The target is an Asp23/Gls24 family envelope stress response protein from Malacoplasma penetrans, or possibly one domain of it. The site comprises a helix face, a neighbouring strand and adjoining loops.

Target sequence: MIKWNSIIVLSAKITKSIIEQILKSTPGVNDKISASDIEIKIQSFIYITINVSIDETQVNVLETAKMIQKQVFYDLTDKTDLKNFKIDIFLK

Starting nanobody (VHH) sequence: QVQLQESGGGLVAAGGSLRLSCAASGNISNIRSMGWYRQAPGKERELVASIKSSGSIKYADSVKGRFTISRDNAKNTVYLAMASLKPEDTAVYYCAAEIRKFDDLKPGTFEVTTYWGQGTQVTVSS

Here is the predicted structure of the unmutated complex.
């Protein structure tokens, strides 16, 4: 039986990599990403906190944040077997 | 709600072929995957084949080379072509669809929910 902790560690690494690529490819988002900008907590849901800087002179901030949430969900559910997420976007 | 309608099961001699179909209907705008599971008497339900909306396909090792999953996106229908059937393939075959869901009442909450068909019996006689 594979322990949940081993599955969680691998999934978190893959999850962070997917999120970093989304942020780096999102117009208006500053691509300088620190280790603490993406926090993942795994319980009954996968809790993801993303701290981003969005340039309001280039893009609509709210719509960009919503797009990041949806794109993260789509890409994670496509590239992994993960299912249940709470994804919070904070502006820094 | 999502409804899954399976068809194509039955009795077939060893070495024979069957083709299962599963049509999805209802609130199906955000399918992650569709596929087939099977459950033989006294055993746990196991994945047979699945196909993600991106086109990625998985097969159980026991069916590789003999079974082929395919999808008709226009009809939201998945097919399982089963060839070179063995008595060990005898089971109830269940269609499954995974649907991505958003909860407008809980912003930022995203879920994948699995819906199941009622199952179709496949019996392979020796």
């Amino acid at each position: 039986m594979i322990k949940w902790n081993s599955i969680i560690v691998l999934s978190a690494k893959i999850t962070k990599s997917i999120i970093e690529q989304i942020l780096k490819s999102t117009p208006g988002v500053n691509d300088k990403i620190s280790a603490s900008d993406i926090e993942i907590k795994i319980q009954s849901f996968i809790y993801i906190t993303i701290n981003v800087s969005i340039d309001e002179t280039q893009v609509n901030v709210l719509e960009t944040a919503k797009m990041i949430q949806k794109q993260v969900f789509y890409d994670l559910t496509d590239k992994t077997d993960l299912k249940n997420f709470k994804i919070d976007i904070f502006l820094k | 709600q999502v409804q899954l309608q399976e068809s194509g099961g039955g009795l077939v001699a060893a070495g024979g072929s069957l083709r299962l179909s599963c049509a999805a209907s209802g609130n199906i705008s955000n399918i992650r995957s569709m596929g087939w599971y099977r459950q033989a008497p006294g055993k746990e339900r196991e994945l047979v084949a699945s196909i993600k909306s991106s086109g990625s396909i998985k097969y159980a090792d026991s069916v590789k080379g003999r079974f082929t999953i395919s999808r008709d996106n226009a009809k939201n229908t998945v097919y399982l072509a089963m060839a070179s059937l063995k008595p060990e393939d005898t089971a109830v075959y269940y269609c499954a669809a995974e649907i991505r869901k958003f909860d407008d009442l809980k912003p930022g909450t995203f879920e994948v929910t699995t819906y199941w068909g009622q199952g179709t019996q496949v019996t392979v006689s020796s």

Numbering is sequential along each chain and follows no antibody scheme. All structures and binding changes are computed, not measured, and may be mistaken.

The binder's CDR3 runs along the target strand, with Gly108, Phe110 and Val112 forming backbone hydrogen bonds to target Ile87, Phe85 and Lys83, respectively. Binder Arg100, Phe102, Phe110 and Val112 surround target Phe73 on the helix. CDR1 and CDR2 make largely polar contacts with the helix end and the following loop. Each mutant is made from, and compared with, the template: the best design so far, initially the starting nanobody.

## Mutant 1

F110Y with V112L weakens predicted binding. In the template, Phe110 contacts target Gln69, Phe73 and Ile87, while Val112 contacts target Phe73, Thr77 and Lys83. Both substitutions are conservative, but the mutant cannot be placed reliably on the target, so contacts do not explain the loss.

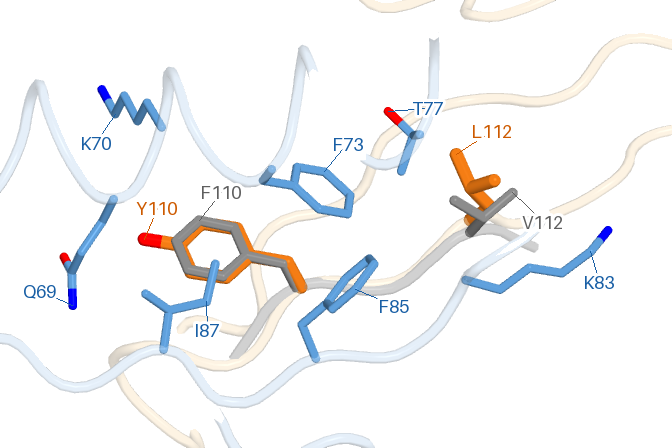
F110Y and V112L, with old side chains in gray, new ones in orange and target residues, including Gln69, Phe73 and Lys83, in blue. Dashes in these pictures mark polar contacts in a single prediction; a bond that most other predictions lack is treated as absent in the text.

## Mutant 2

Computed binding drops sharply with F110L and V112R. The pair removes an aromatic ring and introduces a charge where the template covers target Phe73. No dependable complex emerges, though repulsion between the arginine and target Lys83 may contribute.

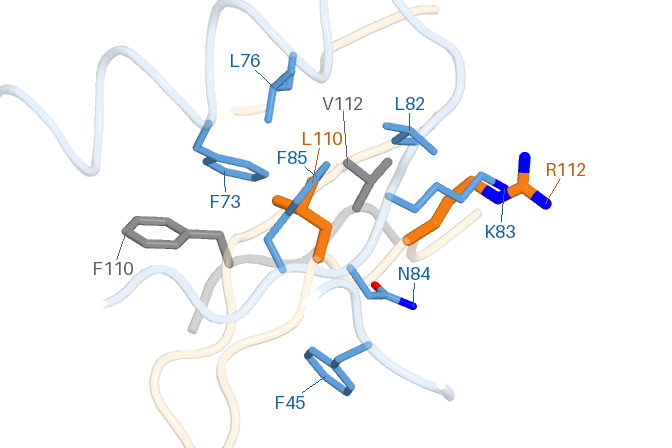
F110L and V112R laid onto the template's pose, with target Phe73, Lys83 and Phe85.

## Mutant 3

F102Y, K106Y and T109I together give much weaker predicted binding. Template Phe102 rests against target Lys70 and Phe73, Thr109 meets target Phe45, and Lys106 has no persistent partner. The new contacts are uncertain, and the loss cannot be assigned to one substitution.

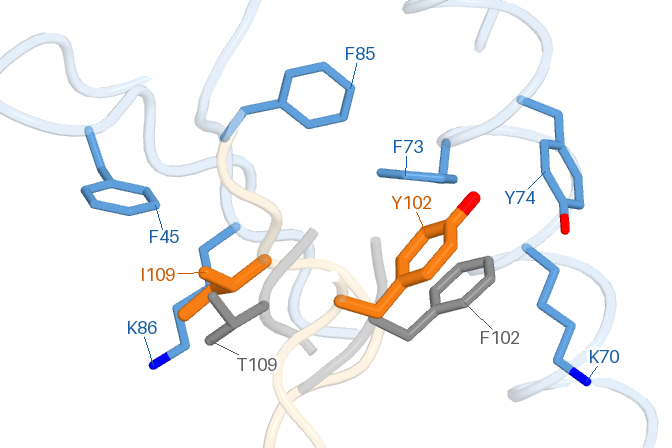
T109I and F102Y near target Phe45, Lys70, Phe73 and Lys86.

## Mutant 4

With R32E, F110H and E111G, computed binding goes down steeply. Template Arg32 donates hydrogen bonds to the backbone of target Thr77, Thr80 and Leu82, which a glutamate side chain cannot do. Histidine is more polar than the ring it replaces, and glycine removes a side chain that touches target Phe45. Any of these could matter, as the mutant's position is unresolved.

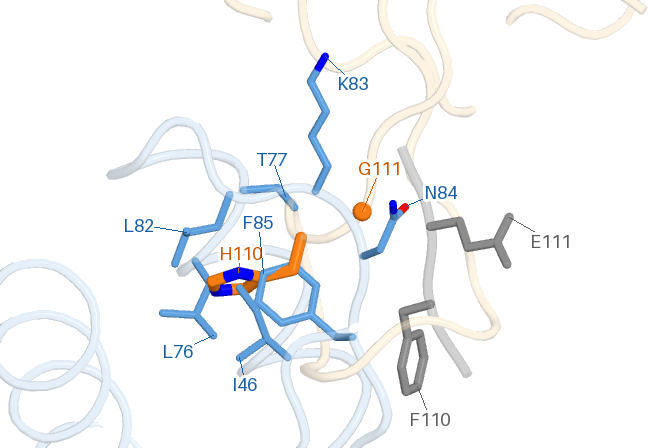
F110H and E111G superposed on the template's pose, with target Thr77, Lys83, Asn84 and Phe85.

## Mutant 5

E98P plus F110V makes predicted binding far weaker. Proline cannot keep the salt bridge from binder Glu98 to target Lys83 and may distort the base of CDR3. Valine probably covers less of target Phe73 and Ile87 than a ring does, although no reliable structure confirms this.

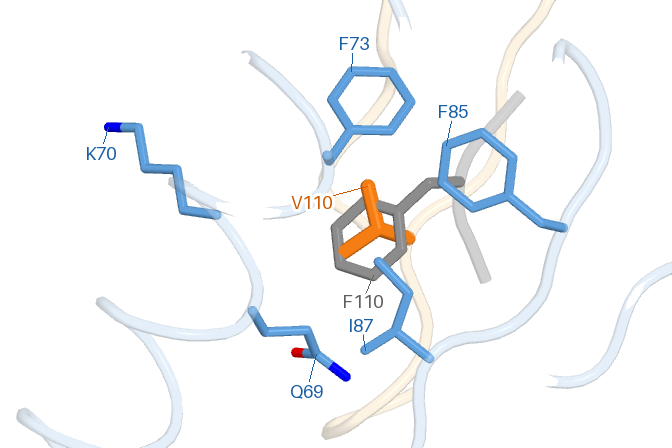
F110V beside target Gln69, Phe73 and Ile87.

## Mutant 6

The combination K52R, E98P and E111S greatly lowers computed binding. Template Lys52 pairs with target Asp81 and hydrogen bonds to the backbone of Thr77, Asp78 and Thr80. The new geometry is undetermined, but the broader arginine may fit this helix end poorly, and proline again removes the partner of target Lys83.

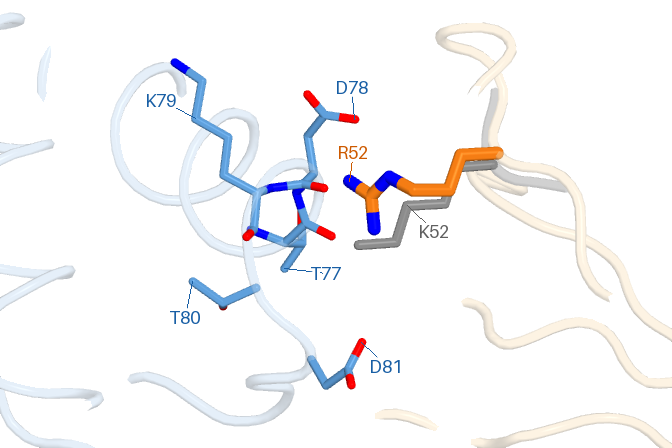
K52R laid onto the template's pose, with target Thr77, Asp78, Thr80 and Asp81.

## Mutant 7

Predicted binding is weaker for K52T with T109R. Threonine lacks the reach and charge with which binder Lys52 engages target Asp81, and arginine brings a charge to the position facing target Phe45. Without a trustworthy model of the complex, both explanations are tentative.

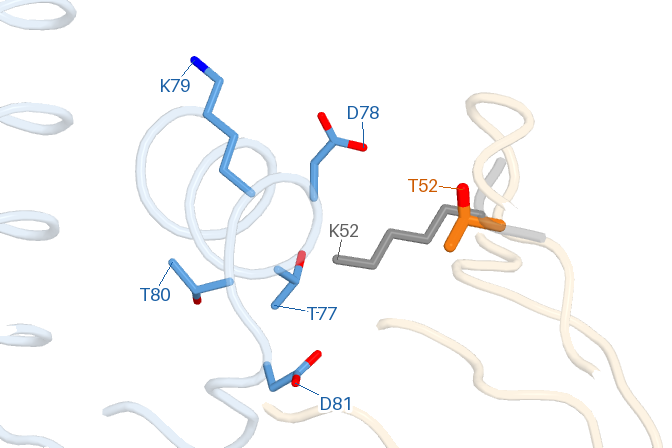
K52T near target Thr77, Asp78 and Asp81.

## Mutant 8

S54N and V112W cause a large fall in computed binding. Template Ser54 hydrogen bonds to target Asp78, and Val112 sits among target Phe73, Thr77 and Lys83. Tryptophan may be too bulky for that space, but the mutant's contacts cannot be established.

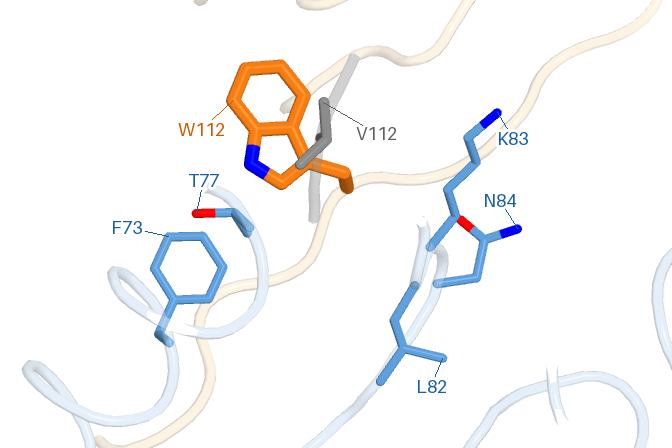
V112W with target Phe73, Thr77 and Lys83.

## Mutant 9

Computed binding goes down with R100Q and F102H. Template Arg100 lies across target Phe73 and Tyr74 and hydrogen bonds to Thr77, while binder Phe102 covers the adjacent helix surface. A shorter side chain and a more polar ring plausibly shield this patch less well, though their placement is uncertain.

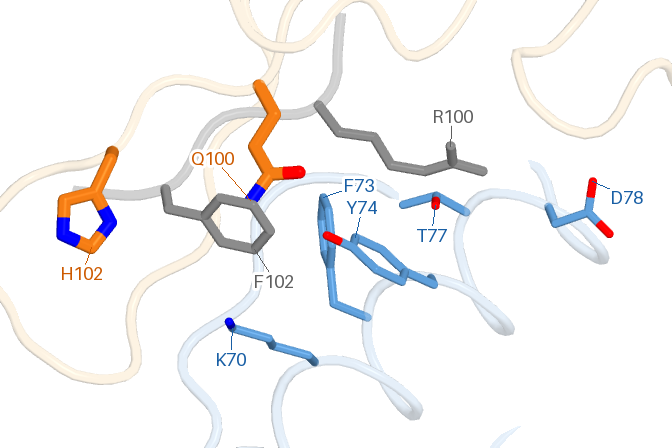
R100Q and F102H alongside target Lys70, Phe73, Tyr74 and Thr77.

## Mutant 10

R100T, T109I and E111Q weaken predicted binding, and the starting nanobody remains the template. Threonine is probably too short to replace binder Arg100 over target Phe73 and Tyr74. The other substitutions alter both binder residues touching target Phe45, and no clear bound structure separates these effects.

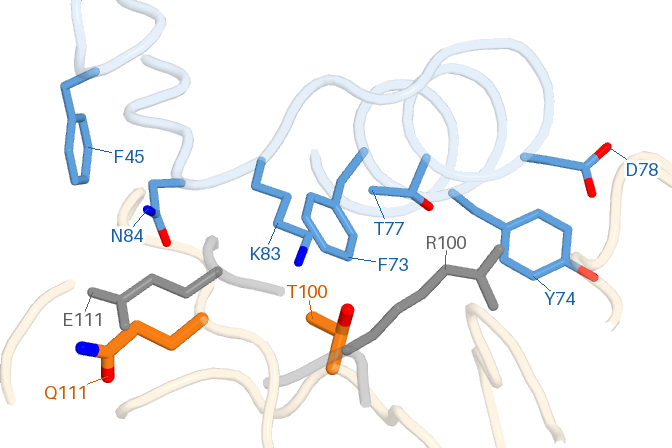
R100T and E111Q with target Phe45, Phe73, Tyr74 and Asn84.

## Mutant 11

F102I with T109I strengthens predicted binding. Binder Ile102 keeps the contacts with target Lys70 and Phe73 and adds Tyr74. Binder Ile109 retains target Phe45 and also reaches Lys86. Broader nonpolar contact with aromatic rings and lysine methylene groups is a likely explanation, although neither substitution is tested alone. T109I also occurs in the losing mutants 3 and 10, so the accompanying changes matter. Both substitutions enter the template.

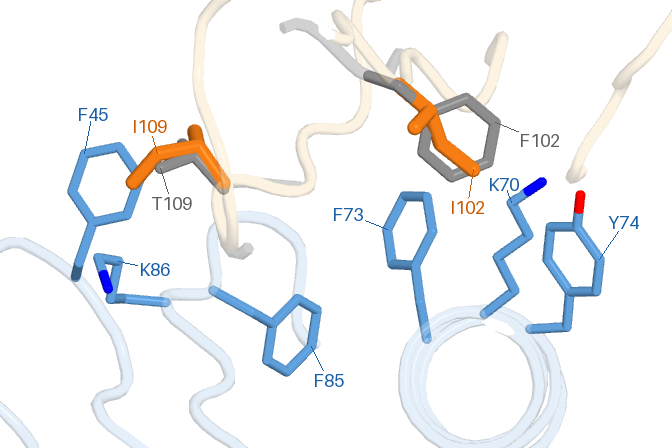
F102I and T109I near target Phe45, Lys70, Phe73, Tyr74 and Lys86.

## Mutant 12

With R32Y, R100P and the reversion I109T, computed binding goes down. Binder Tyr32 hydrogen bonds to the backbone of target Thr77 but lacks the arginine's bonds to Thr80 and Leu82. Binder Pro100 makes no lasting contact, and Thr109 gives up target Lys86.

Elsewhere, binder Asn30 loses its hydrogen bond to target Tyr74, and binder Ile102 leaves target Lys70 and Phe73. New contacts, from binder Ser56 to target Asp78 and from binder Phe110 to target Thr77 and Lys83, apparently do not compensate.

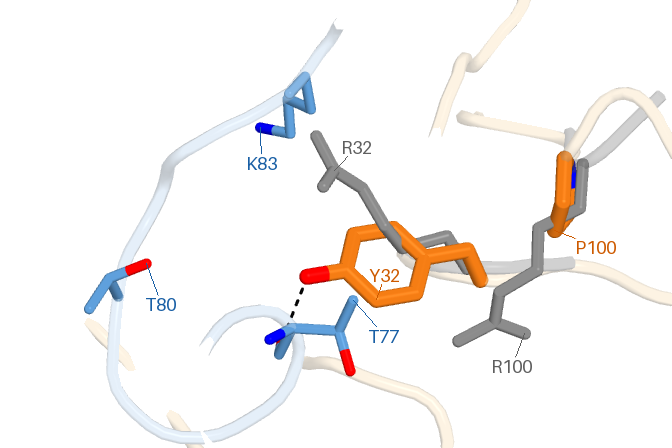
R32Y and R100P, with the template laid onto the mutant's pose, beside target Thr77, Thr80 and Lys83.

## Mutant 13

Predicted binding is much weaker after S54G and F110W. Glycine removes the hydroxyl that bonds to target Asp78. Tryptophan may crowd the space among target Gln69, Phe73 and Ile87, but the complex is too uncertain to show this.

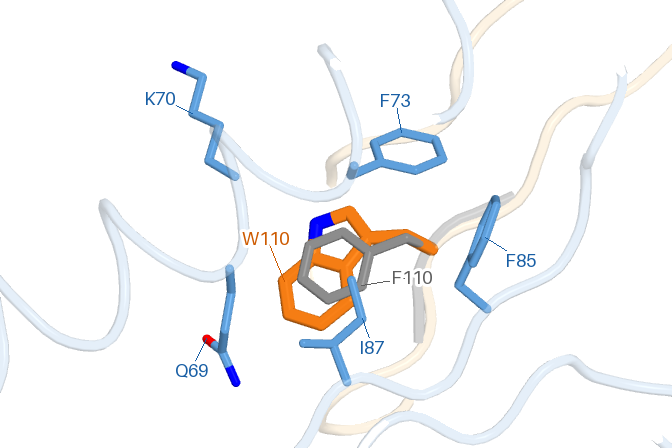
F110W among target Gln69, Lys70, Phe73 and Ile87.

## Mutant 14

N30D, F110L and V112E reduce computed binding substantially. Template Asn30 touches and hydrogen bonds to target Tyr74, and the other two positions flank target Phe73. The mutant has no well-defined placement; losing a ring while partly burying a carboxylate is one possible cause.

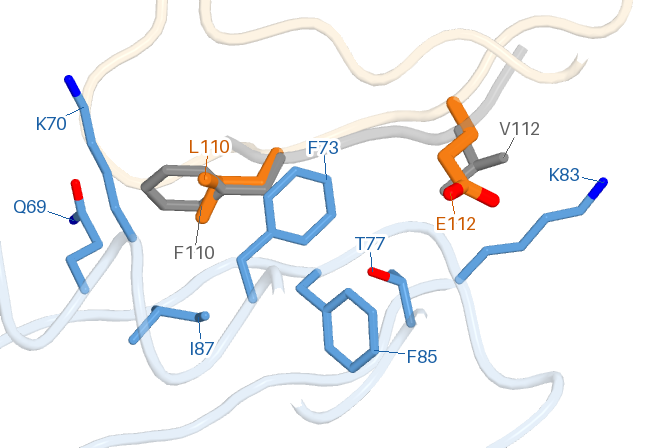
F110L and V112E with target Phe73, Thr77, Lys83 and Ile87.

## Mutant 15

Computed binding goes up with I102W, F110Y and V112L. Binder Trp102 presents a larger surface to the same target residues, Lys70, Phe73 and Tyr74. Binder Tyr110 preserves the phenylalanine's contacts, adds a hydrogen bond to target Gln69 and reaches Lys70. Binder Leu112 loses target Phe73 but keeps Thr77 and Lys83, including the backbone bond.

Binder Arg32 also gains a salt bridge to target Asp81 and no longer lies near the like-charged Lys83, while binder Glu111 meets target Asn84. Hydrogen bonds from binder Arg32 and Lys52 to the backbone of target Leu82 and Thr77, respectively, are lost.

Because F110Y and V112L weaken predicted binding in mutant 1, the gain may come from Trp102 itself or from how the pair fits alongside Trp102 and Ile109. All three substitutions enter the template.

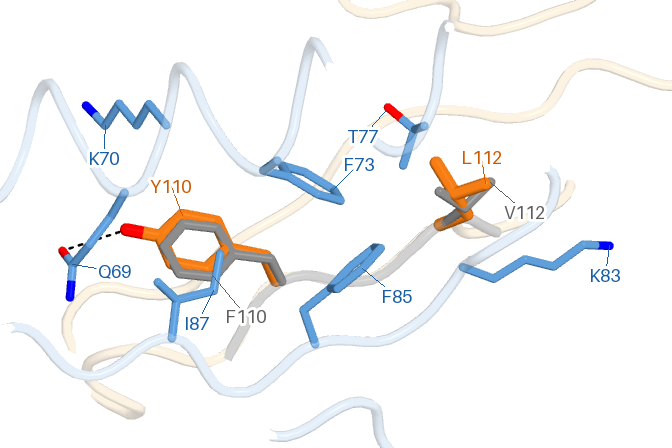
F110Y and V112L near target Gln69, Lys70, Phe73, Thr77 and Lys83.

## Mutant 16

R32K, Y110R and L112D leave predicted binding far weaker. Charges replace the binder's ring over target Phe73 and its leucine against target Thr77 and Lys83, and are probably costly to bury. Lysine may also bridge the target's helix end less well than binder Arg32. No reliable arrangement is available to check either inference.

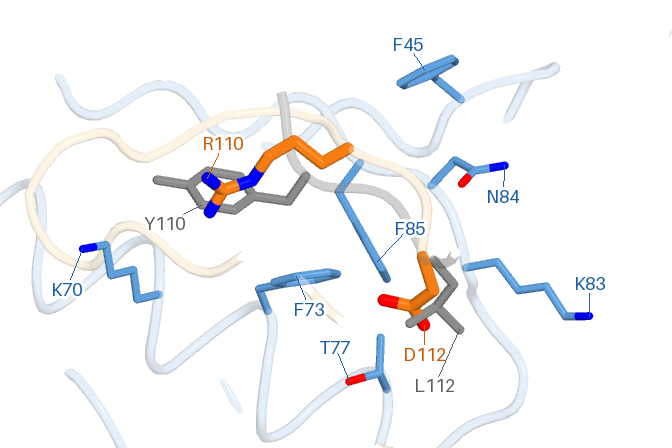
Y110R and L112D superposed on the template's pose, with target Lys70, Phe73, Thr77 and Lys83.

## Mutant 17

Y110L with the reversion L112V lowers computed binding. Binder Leu110 keeps the same neighbours and backbone bond but cannot hydrogen bond to target Gln69. Binder Val112 regains target Phe73. The bonds to the target backbone lost in mutant 15 return, but binder Arg32 loses its salt bridge to target Asp81 and again approaches Lys83. The losses appear to outweigh what is recovered.

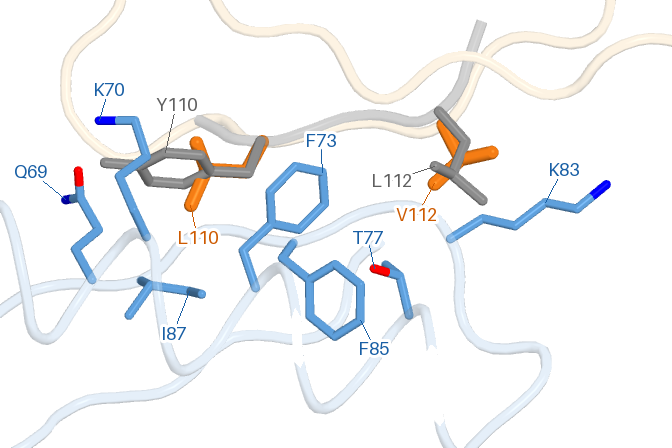
Y110L and L112V beside target Gln69, Phe73, Lys83 and Ile87.

## Mutant 18

Predicted binding becomes far weaker with S54Y and E98R. Tyrosine replaces the small serine bonded to target Asp78, and arginine reverses the charge paired with target Lys83. Crowding and repulsion are plausible, although the new contacts remain unknown.

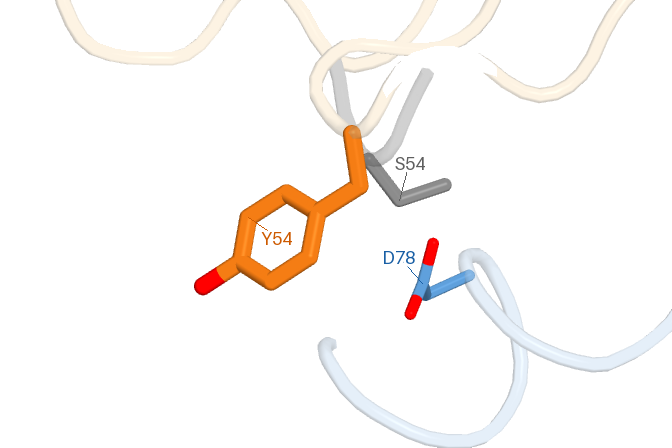
S54Y laid onto the template's pose, with target Asp78.

## Final design and target preferences

Mutant 15 is the best design, with far stronger predicted binding than the starting nanobody. It carries F102W, T109I, F110Y and V112L, all in CDR3, and its interface is modelled with moderate confidence.

Final sequence: QVQLQESGGGLVAAGGSLRLSCAASGNISNIRSMGWYRQAPGKERELVASIKSSGSIKYADSVKGRFTISRDNAKNTVYLAMASLKPEDTAVYYCAAEIRKWDDLKPGIYELTTYWGQGTQVTVSS

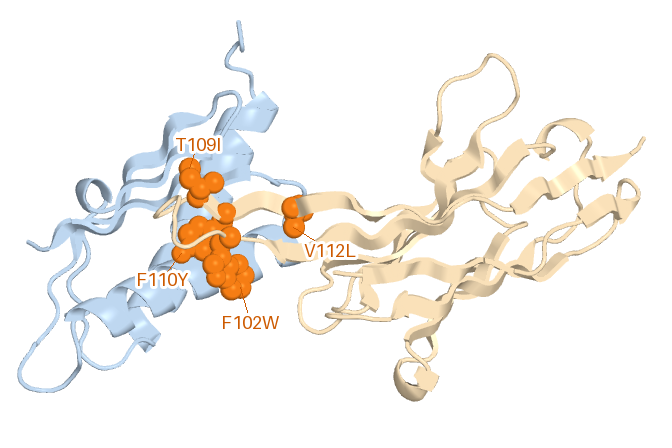
The final complex, with the target in pale blue, the binder in pale orange and the side chains changed by F102W, T109I, F110Y and V112L as orange spheres.

Every mutant combines substitutions, so preferences at single positions are inferred. The predictions favor a CDR3 that pairs its backbone with the target through positions 108, 110 and 112 and covers the surface around target Phe73 with largely nonpolar side chains. The best combination places tryptophan at 102 against the helix, isoleucine at 109 against target Phe45 and Lys86, and tyrosine at 110 within hydrogen-bonding reach of target Gln69. Position 112 takes a modest aliphatic side chain, and binder Arg100 spans target Phe73, Tyr74 and Thr77.

Around this core, the predictions favor the original polar residues: binder Arg32, Lys52 and Lys58 near the helix end and target Asp81, Asn30 against target Tyr74, the small Ser54 against target Asp78, and Glu98 opposite target Lys83. They disfavor combinations that put a charge at binder position 110 or 112, tryptophan at either, or an aliphatic residue at 110, as well as those that reverse the charge at 32 or 98, shorten Lys52 or Arg100, or introduce proline at 98 or 100.